Nanobody substitutions against a Streptomyces TIR domain-containing protein

The target was a TIR domain-containing protein from Streptomyces, with this sequence, possibly a single domain of it: MKYFVSYARRDNSPEHLQEISSFLGQTGRVYIDDLEIHDHGADRVRIVVDALAEADVFIAVQSRNYLSTEWTKWELAKALHDKIEVMALLPNWEFARWGTRQWPWPVNYVHARAISAPSMQPTLP

The binder, numbered sequentially along its chain, started as this nanobody: EVQLVESGGGLVQPGGSLRLSCAASGFTIELSYVSWVRQAPGKGLEWIGRIDFAGGIKYNPSLKSLVTISRDNSKNTLYLQMNSLRAEDTATYYCAKHGGYEATKPGIEGIAYWGQGTTVTVSS

Modelled complex:
Amino acid sequence: MKYFVSYARRDNSPEHLQEISSFLGQTGRVYIDDLEIHDHGADRVRIVVDALAEADVFIAVQSRNYLSTEWTKWELAKALHDKIEVMALLPNWEFARWGTRQWPWPVNYVHARAISAPSMQPTLP
Amino acid sequence: EVQLVESGGGLVQPGGSLRLSCAASGFTIELSYVSWVRQAPGKGLEWIGRIDFAGGIKYNPSLKSLVTISRDNSKNTLYLQMNSLRAEDTATYYCAKHGGYEATKPGIEGIAYWGQGTTVTVSS
């Protein structure tokens, strides 16, 4: 099982991301972008697209700000368009499948055509 | 409210087969870690096996050849198929839901909710 983990950075400390990685890691390989080592100036959109192409399951981490950024909305929309299995990881460590009663968000916001990924670090001369 | 209700226990002759059922409510079996556990009279708990939310199944190595765990997601039901039963398989059989961060721990350590159990007696 290969998991792609989608999350709001401001809601999820590195320590919490490591907990999620350990939890999911019992049943598969886990991709969490902030726990990966990236080359300076890496194309983050391409990296995400490549990781999604390899994923069996997309995990949306439920948090206050998950739908407050274009980045997480784009990731979710991309996973749904690519027909990747979509689940939410809830605060009580339970899962909710996309489109079921337990899914924690409205289902009608799905389409993002493009996201301008913000530079995560400025390039130094 | 999380509930698990086991059924299908009873008296069976040695060499016989039996299928136990666990009807779940208040949660989705397909998205959960769920175990079968047994307790023979006067003995401790023995973990039989677990299905995880990815559909992977792990068995107690000493029981792997005797049992098969399966589920029917449309009925939210877990099954335990037992074959070639012997007197030492006499026990109360429990269906149990794992929960929280601890859900991934081995054996019975991650179990948060228990069913009432169903009794299997293997006797001539």
């Amino acid at each position: 099982m290969k998991y792609f983990v989608s999350y709001a950075r401001r809601d999820n400390s590195p320590e919490h991301l490591q907990e999620i990685s350990s939890f999911l890691g019992q049943t598969g390989r886990v991709y969490i972008d902030d726990l990966e080592i990236h080359d300076h100036g890496a194309d983050r959109v391409r990296i995400v697209v490549d990781a999604l192409a390899e994923a069996d399951v997309f995990i949306a981490v439920q948090s206050r700000n998950y739908l407050s950024t274009e980045w997480t909305k784009w990731e979710l929309a991309k996973a749904l368009h690519d027909k990747i299995e979509v689940m939410a990881l809830l605060p009580n460590w339970e899962f909710a499948r996309w489109g079921t009663r337990q899914w924690p968000w409205p289902v009608n916001y799905v389409h993002a055509r493009a996201i301008s990924a913000p530079s995560m670090q400025p390039t130094l001369p | 409210e999380v509930q698990l209700v086991e059924s299908g226990g009873g008296l069976v002759q040695p060499g016989g087969s039996l299928r136990l059922s666990c009807a779940a409510s208040g949660f989705t079996i397909e998205l959960s870690y769920v175990s079968w556990v047994r307790q023979a009279p006067g003995k401790g708990l023995e973990w039989i096996g677990r299905i995880d939310f990815a559909g992977g199944i792990k068995y107690n190595p000493s029981l792997k050849s005797l049992v098969t765990i399966s589920r029917d997601n449309s009925k939210n039901t877990l099954y335990l198929q037992m074959n070639s039963l012997r007197a030492e398989d006499t026990a109360t059989y429990y269906c149990a839901k794992h929960g929280g961060y601890e859900a991934t721990k081995p054996g019975i350590e991650g179990i948060a909710y228990w069913g009432q159990g169903t009794t299997v007696t293997v006797s001539s």

All the structures and binding outcomes described here were computed, and none was measured in an experiment.

The first mutant combined L31I in the binder's CDR1 loop with F53T in CDR2, and was predicted to be harmful. L31 had rested against target M87, F95 and R97, and F53 against target Y3, M87 and F95. The mutant could not be placed reliably on the target. Losing an aromatic ring from this largely hydrophobic patch was a plausible cause, although reshaping the leucine may also have mattered. The starting design remained the incumbent, the best design so far.

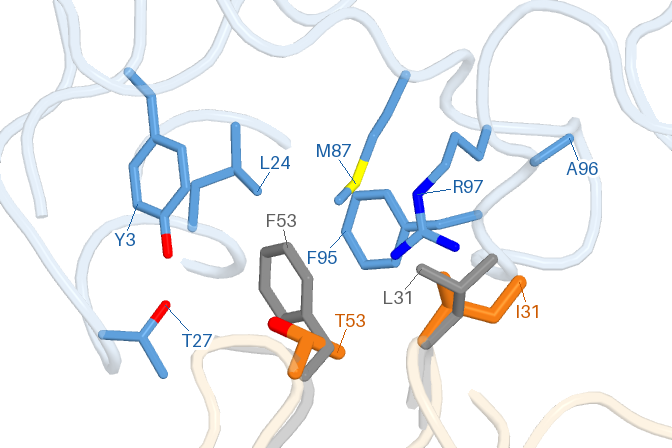
L31I and F53T are overlaid on the incumbent's pose near target Y3, M87, F95 and R97, with old side chains gray, new ones orange and target residues blue. Throughout, dashed lines are the polar contacts of just the one model drawn; the description keeps to bonds found in a majority of the models.

T104A, in CDR3, was expected to hurt. The threonine had packed against target F23 and Q26, whereas the alanine mutant had no dependable binding position. Alanine lacks both the hydroxyl and the branching methyl of threonine, and either loss might have loosened the fit against this target helix.

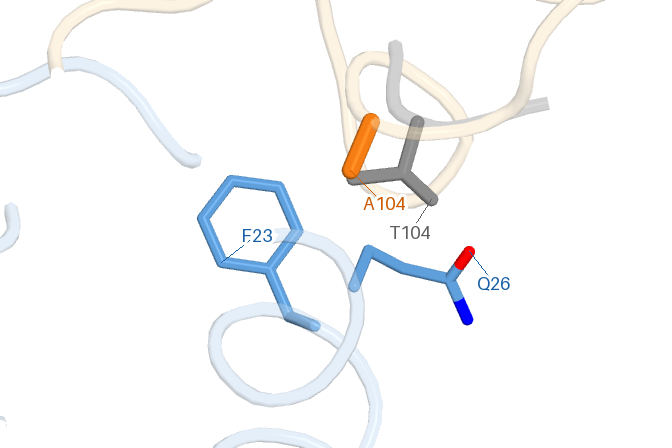
T104A is shown beside target F23 and Q26.

With G100L in CDR3, the modelled interface deteriorated sharply. The glycine had only brushed target F23, N92, W93 and E94, and no convincing complex emerged with leucine. Light contact need not mean spare room: glycine may have allowed a close approach, or a backbone shape that other residues adopt poorly.

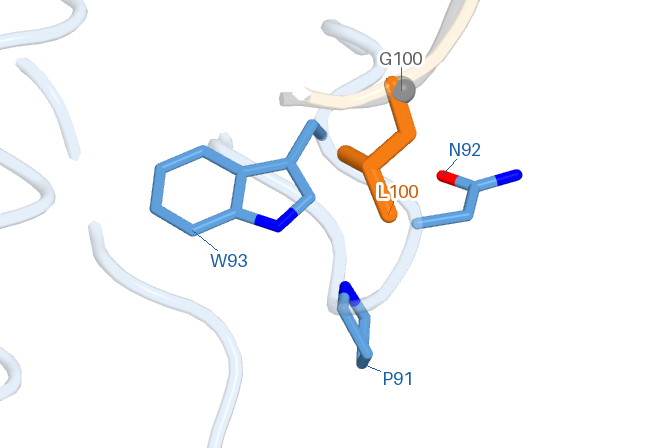
G100L is overlaid on the incumbent's pose near target P91, N92 and W93.

Y33F in CDR1 came together with T104S, and the modelled interface improved. Y33 had grazed target F23, Q26 and T27, while F33 packed against F23 and T27. S104 kept the threonine's contacts and added a hydrogen bond to the backbone of target F23, although binder Y101 lost its packing on that residue. A less polar ring and a better-placed hydroxyl could each have contributed. This mutant became the incumbent.

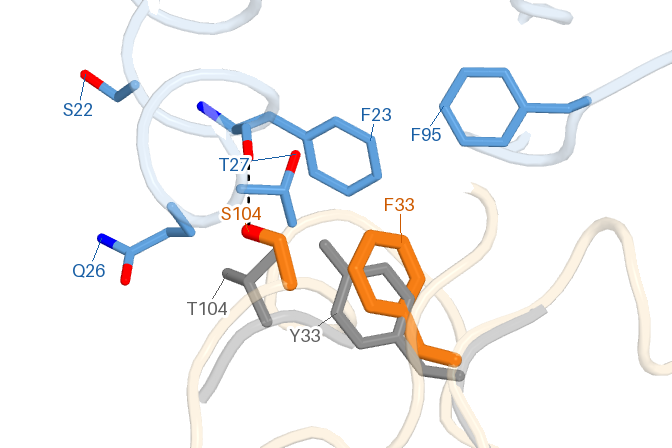
Y33F and T104S are shown with target F23, Q26 and T27.

The pairing of E30D in CDR1 and K97N in CDR3 was predicted to be very harmful. Binder E30 had formed a salt bridge with target R97, and binder K97 another with target E94. The mutant's placement was uncertain. Aspartate shortens the reach of one charge and asparagine removes the other, so either bridge, or both, may have suffered.

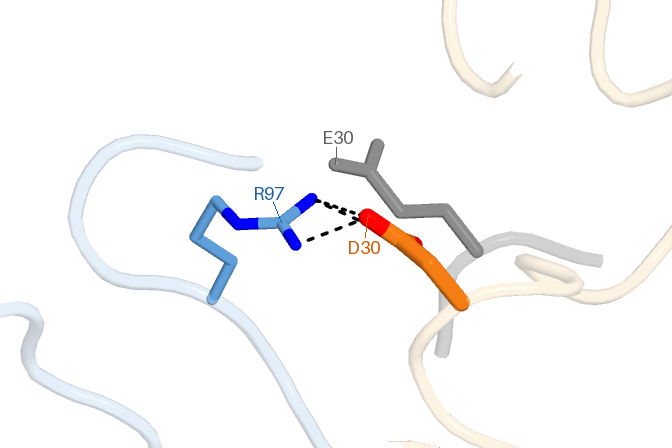
E30D is shown next to target R97.

A mutant carrying D52S and F53Y in CDR2 and Y101W in CDR3 was expected to hurt badly. D52 had lain against target T27, F53 against target Y3, L24, M87 and F95, and Y101 against target E19 and W93. There was no trustworthy new structure to compare. An added hydroxyl might have suited the hydrophobic surroundings of F53 poorly, but the three effects could not be separated.

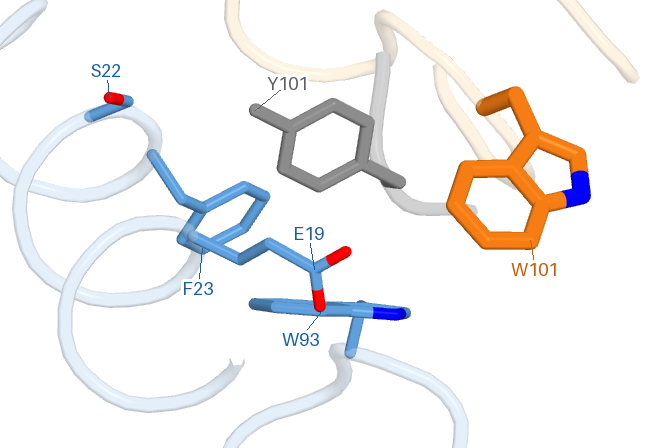
Y101W is overlaid on the incumbent's pose near target E19, F23 and W93.

When E30D was combined with G100Y and A103V in CDR3, the modelled interface deteriorated greatly. In the incumbent, E30 had paired with target R97, G100 had skimmed target F23, N92 and W93, and A103 had just reached F23. The mutant found no well-defined position. Crowding at binder position 100 would fit the result for G100L, though the other substitutions may have shared the blame.

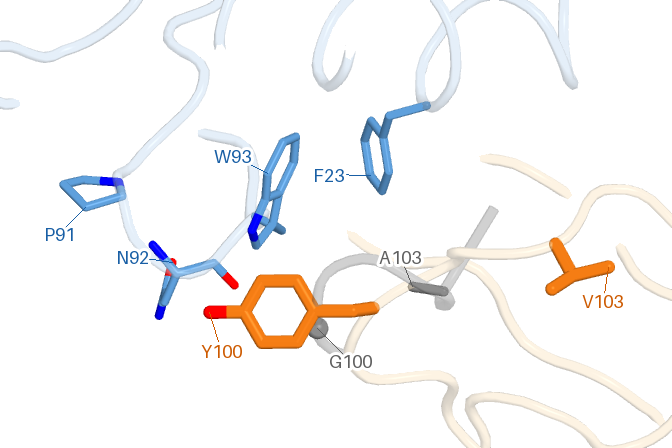
G100Y and A103V are overlaid on the incumbent's pose near target F23, N92 and W93.

S104A was predicted to be harmful. Alanine still packed against target F23 and Q26, but the hydrogen bond to the F23 backbone disappeared, and binder F53 lost its packing on target L24. Because serine and alanine differ only by a hydroxyl, this comparison suggested that the group was useful here. S104 stayed.

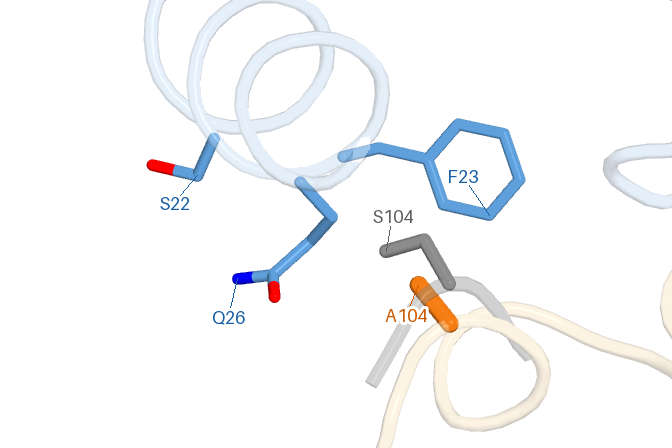
S104A is shown with target S22, F23 and Q26.

Y101R was predicted to be helpful. Tyrosine had leaned on target E19 and W93, while arginine formed a salt bridge with E19 and kept the W93 contact. Binder A103 also settled against target F23. Arginine probably suited the site because it could offer a positive charge to the glutamate and a long side chain to the tryptophan ring. The incumbent now carried Y33F, Y101R and T104S.

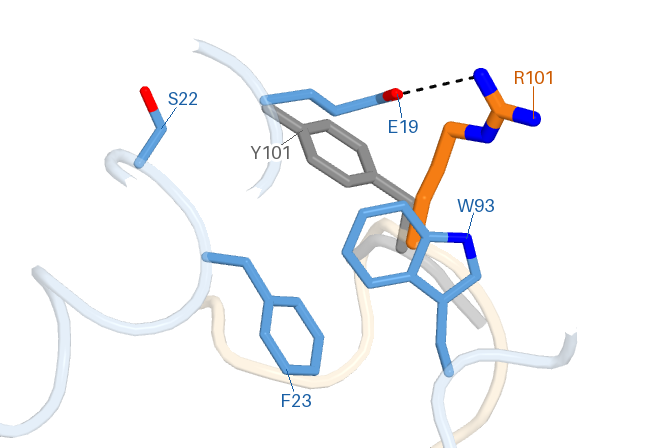
Y101R is shown with target E19, F23 and W93.

Three CDR2 substitutions, F53L, A54M and K58Y, were together expected to hurt. L53 retained target Y3, M87 and F95 but lost L24. Y58 gave up the lysine's hydrogen bond to the target Q26 backbone and only grazed T27. A54 had by now been resting on target M1, and methionine added target E85 and M87, while binder L31 also gained packing on M87. The extra contacts apparently did not make up for those lost.

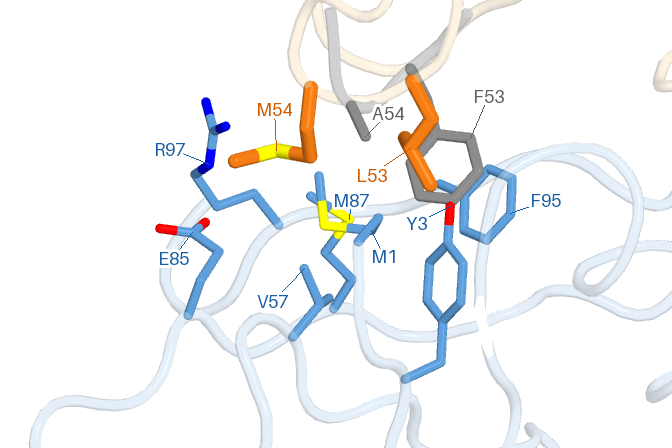
F53L and A54M are shown among target M1, Y3, E85, M87 and F95.

F33W made the modelled interface deteriorate severely. Tryptophan kept the phenylalanine's packing against target F23 and T27 and also reached target F95, so the contacts did not explain the result. One possibility was that the larger ring strained the surrounding fit.

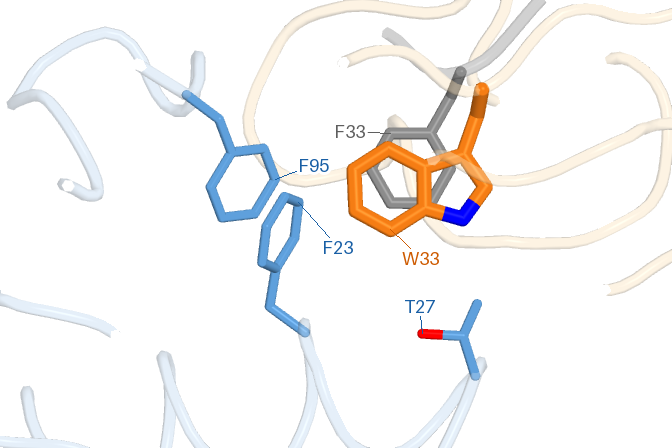
F33W is shown with target F23, T27 and F95.

F33R with R101H was predicted to be strongly harmful. F33 had sat against target F23 and T27, and R101 had engaged target E19 and W93, but the mutant could not be positioned with confidence. Arginine brought charge to a site that had accommodated a nonpolar ring, while the shorter, mostly neutral histidine was unlikely to preserve the salt bridge. Either could have been costly.

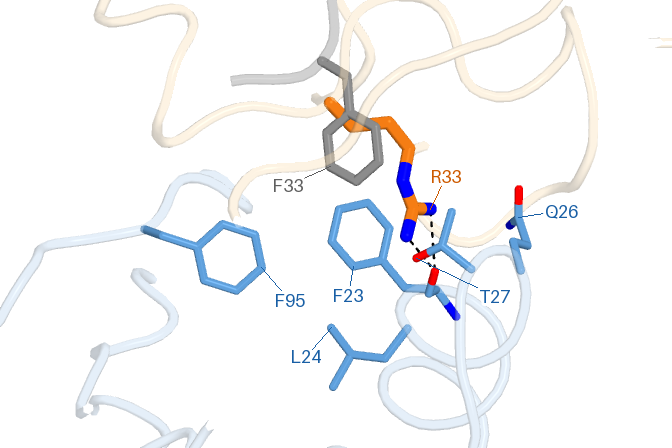
F33R is shown near target F23, L24, T27 and F95.

A103M was expected to hurt a great deal. The alanine's methyl group had fitted against target F23, and methionine left no reliable complex. Since this was a lone substitution, it suggested little room at this point in CDR3, consistent with the earlier mutant containing A103V.

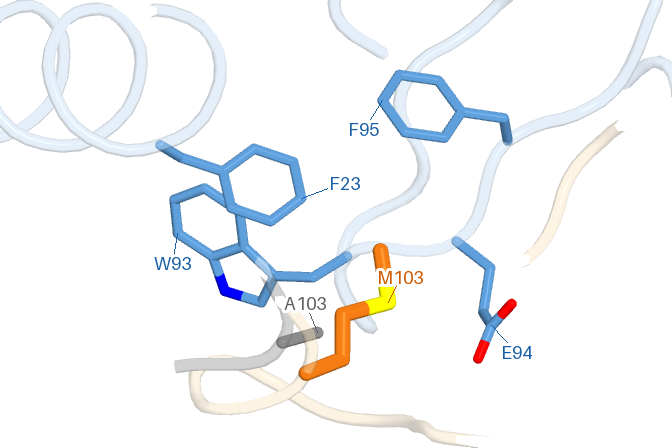
A103M is shown with target F23, W93, E94 and F95.

With D52N and S104K, the modelled interface deteriorated drastically. D52 had contacted target T27, and S104 had packed on target F23 and Q26 while making its backbone hydrogen bond. The new arrangement was too uncertain to interpret. A long lysine seemed ill suited to replace a small serine so close to the helix, although the loss of charge at binder position 52 was never tested alone.

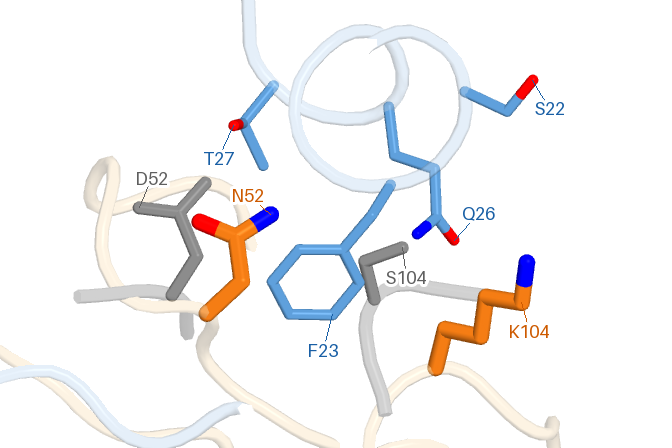
D52N and S104K are shown with target F23, Q26 and T27.

L31E, A54K and K105L, one in each CDR, were predicted to be highly harmful as a set. L31 had packed against target F95 and R97 and A54 against target M1, while K105 had no lasting partner on the target. No credible binding geometry emerged. Placing charges at two nonpolar contact positions was a possible cause, but an effect of K105L on its loop could not be excluded.

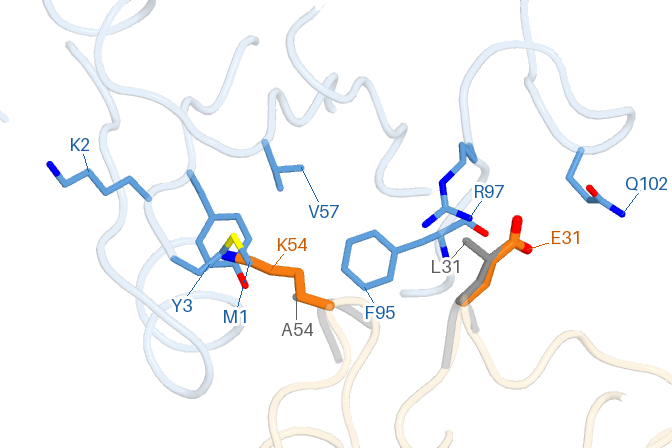
L31E and A54K are overlaid on the incumbent's pose near target M1, Y3, F95 and R97.

S32G, in CDR1, was predicted to be harmless, leaving the design about level with the incumbent. Neither serine nor glycine made a persistent contact with the target, which probably explained the indifference. The substitution was not carried forward.

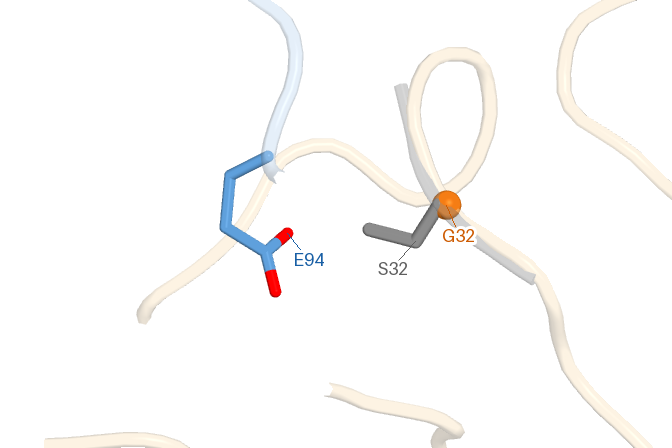
S32G is shown near target E94.

E30H, joined by R50M and A54V in CDR2, was expected to help. H30 replaced the salt bridge to target R97 with a hydrogen bond. R50 had lightly touched target Q26, whereas M50 made no consistent contact, and V54 packed on target M1 as alanine had. These contacts offered no clear explanation, though valine may have filled the space beside M1 better. All three substitutions entered the incumbent, with none individually credited.

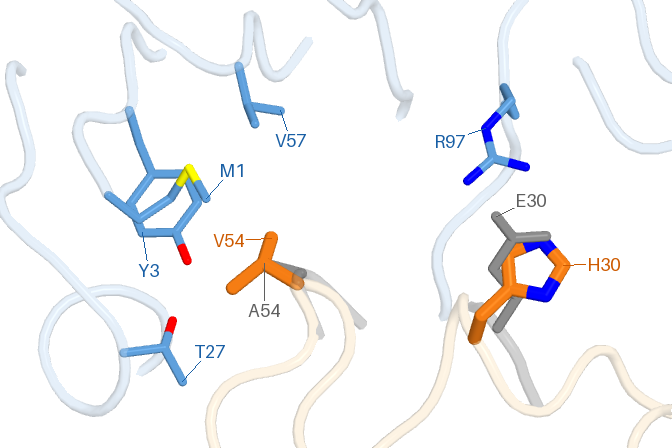
E30H and A54V are shown with target M1, Y3, T27 and R97.

After L31V and S32N, the modelled interface deteriorated steeply. Binder position 31, by then packing only on target R97, kept that contact, and position 32 brushed target E94 both before and after. The contacts therefore left the loss unexplained, although a change in the preferred shape of CDR1 was conceivable. The incumbent was retained.

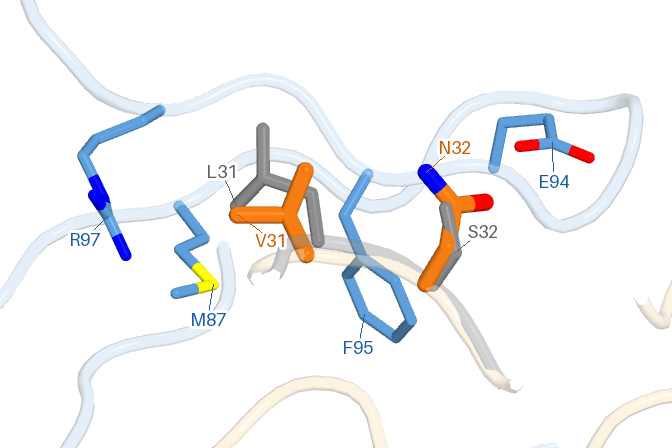
L31V and S32N are shown with target M87, E94, F95 and R97.

The best design overall carried E30H, Y33F, R50M, A54V, Y101R and T104S. It was predicted to be far better than the start, with moderate confidence in its modelled interface. Its sequence was: EVQLVESGGGLVQPGGSLRLSCAASGFTIHLSFVSWVRQAPGKGLEWIGMIDFVGGIKYNPSLKSLVTISRDNSKNTLYLQMNSLRAEDTATYYCAKHGGREASKPGIEGIAYWGQGTTVTVSS

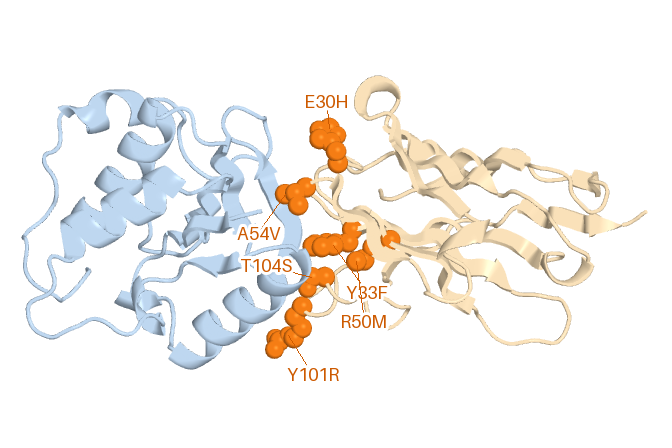
The whole final complex is shown with the target pale blue, the binder pale orange and the side chains that differ from the start as orange spheres.

Taken together, the predictions favored a close fit against the target helix bearing F23, Q26 and T27. On the binder, that meant phenylalanine at 33, a small alanine at 103 and a serine at 104 able to hydrogen-bond to the target backbone, supported by packing from D52 and a backbone hydrogen bond from K58. The target's hydrophobic patch of Y3, L24, M87 and F95 was best served by phenylalanine at 53, with a compact nonpolar residue at 54 beside target M1, though both positions were only ever changed alongside others.

Among the charged contacts, the clearest preference was for arginine at binder position 101, reaching both target E19 and W93. The favored designs also kept binder K97 opposite target E94, and met target R97 with leucine at 31 and a polar partner at 30. The predictions argued against extra bulk at binder positions 33, 100 and 103, where glycine fared best at 100, and against removing the hydroxyl at 104. More tentatively, since the evidence came from combined substitutions, they disfavored charged side chains at 31, 33, 54 and 104.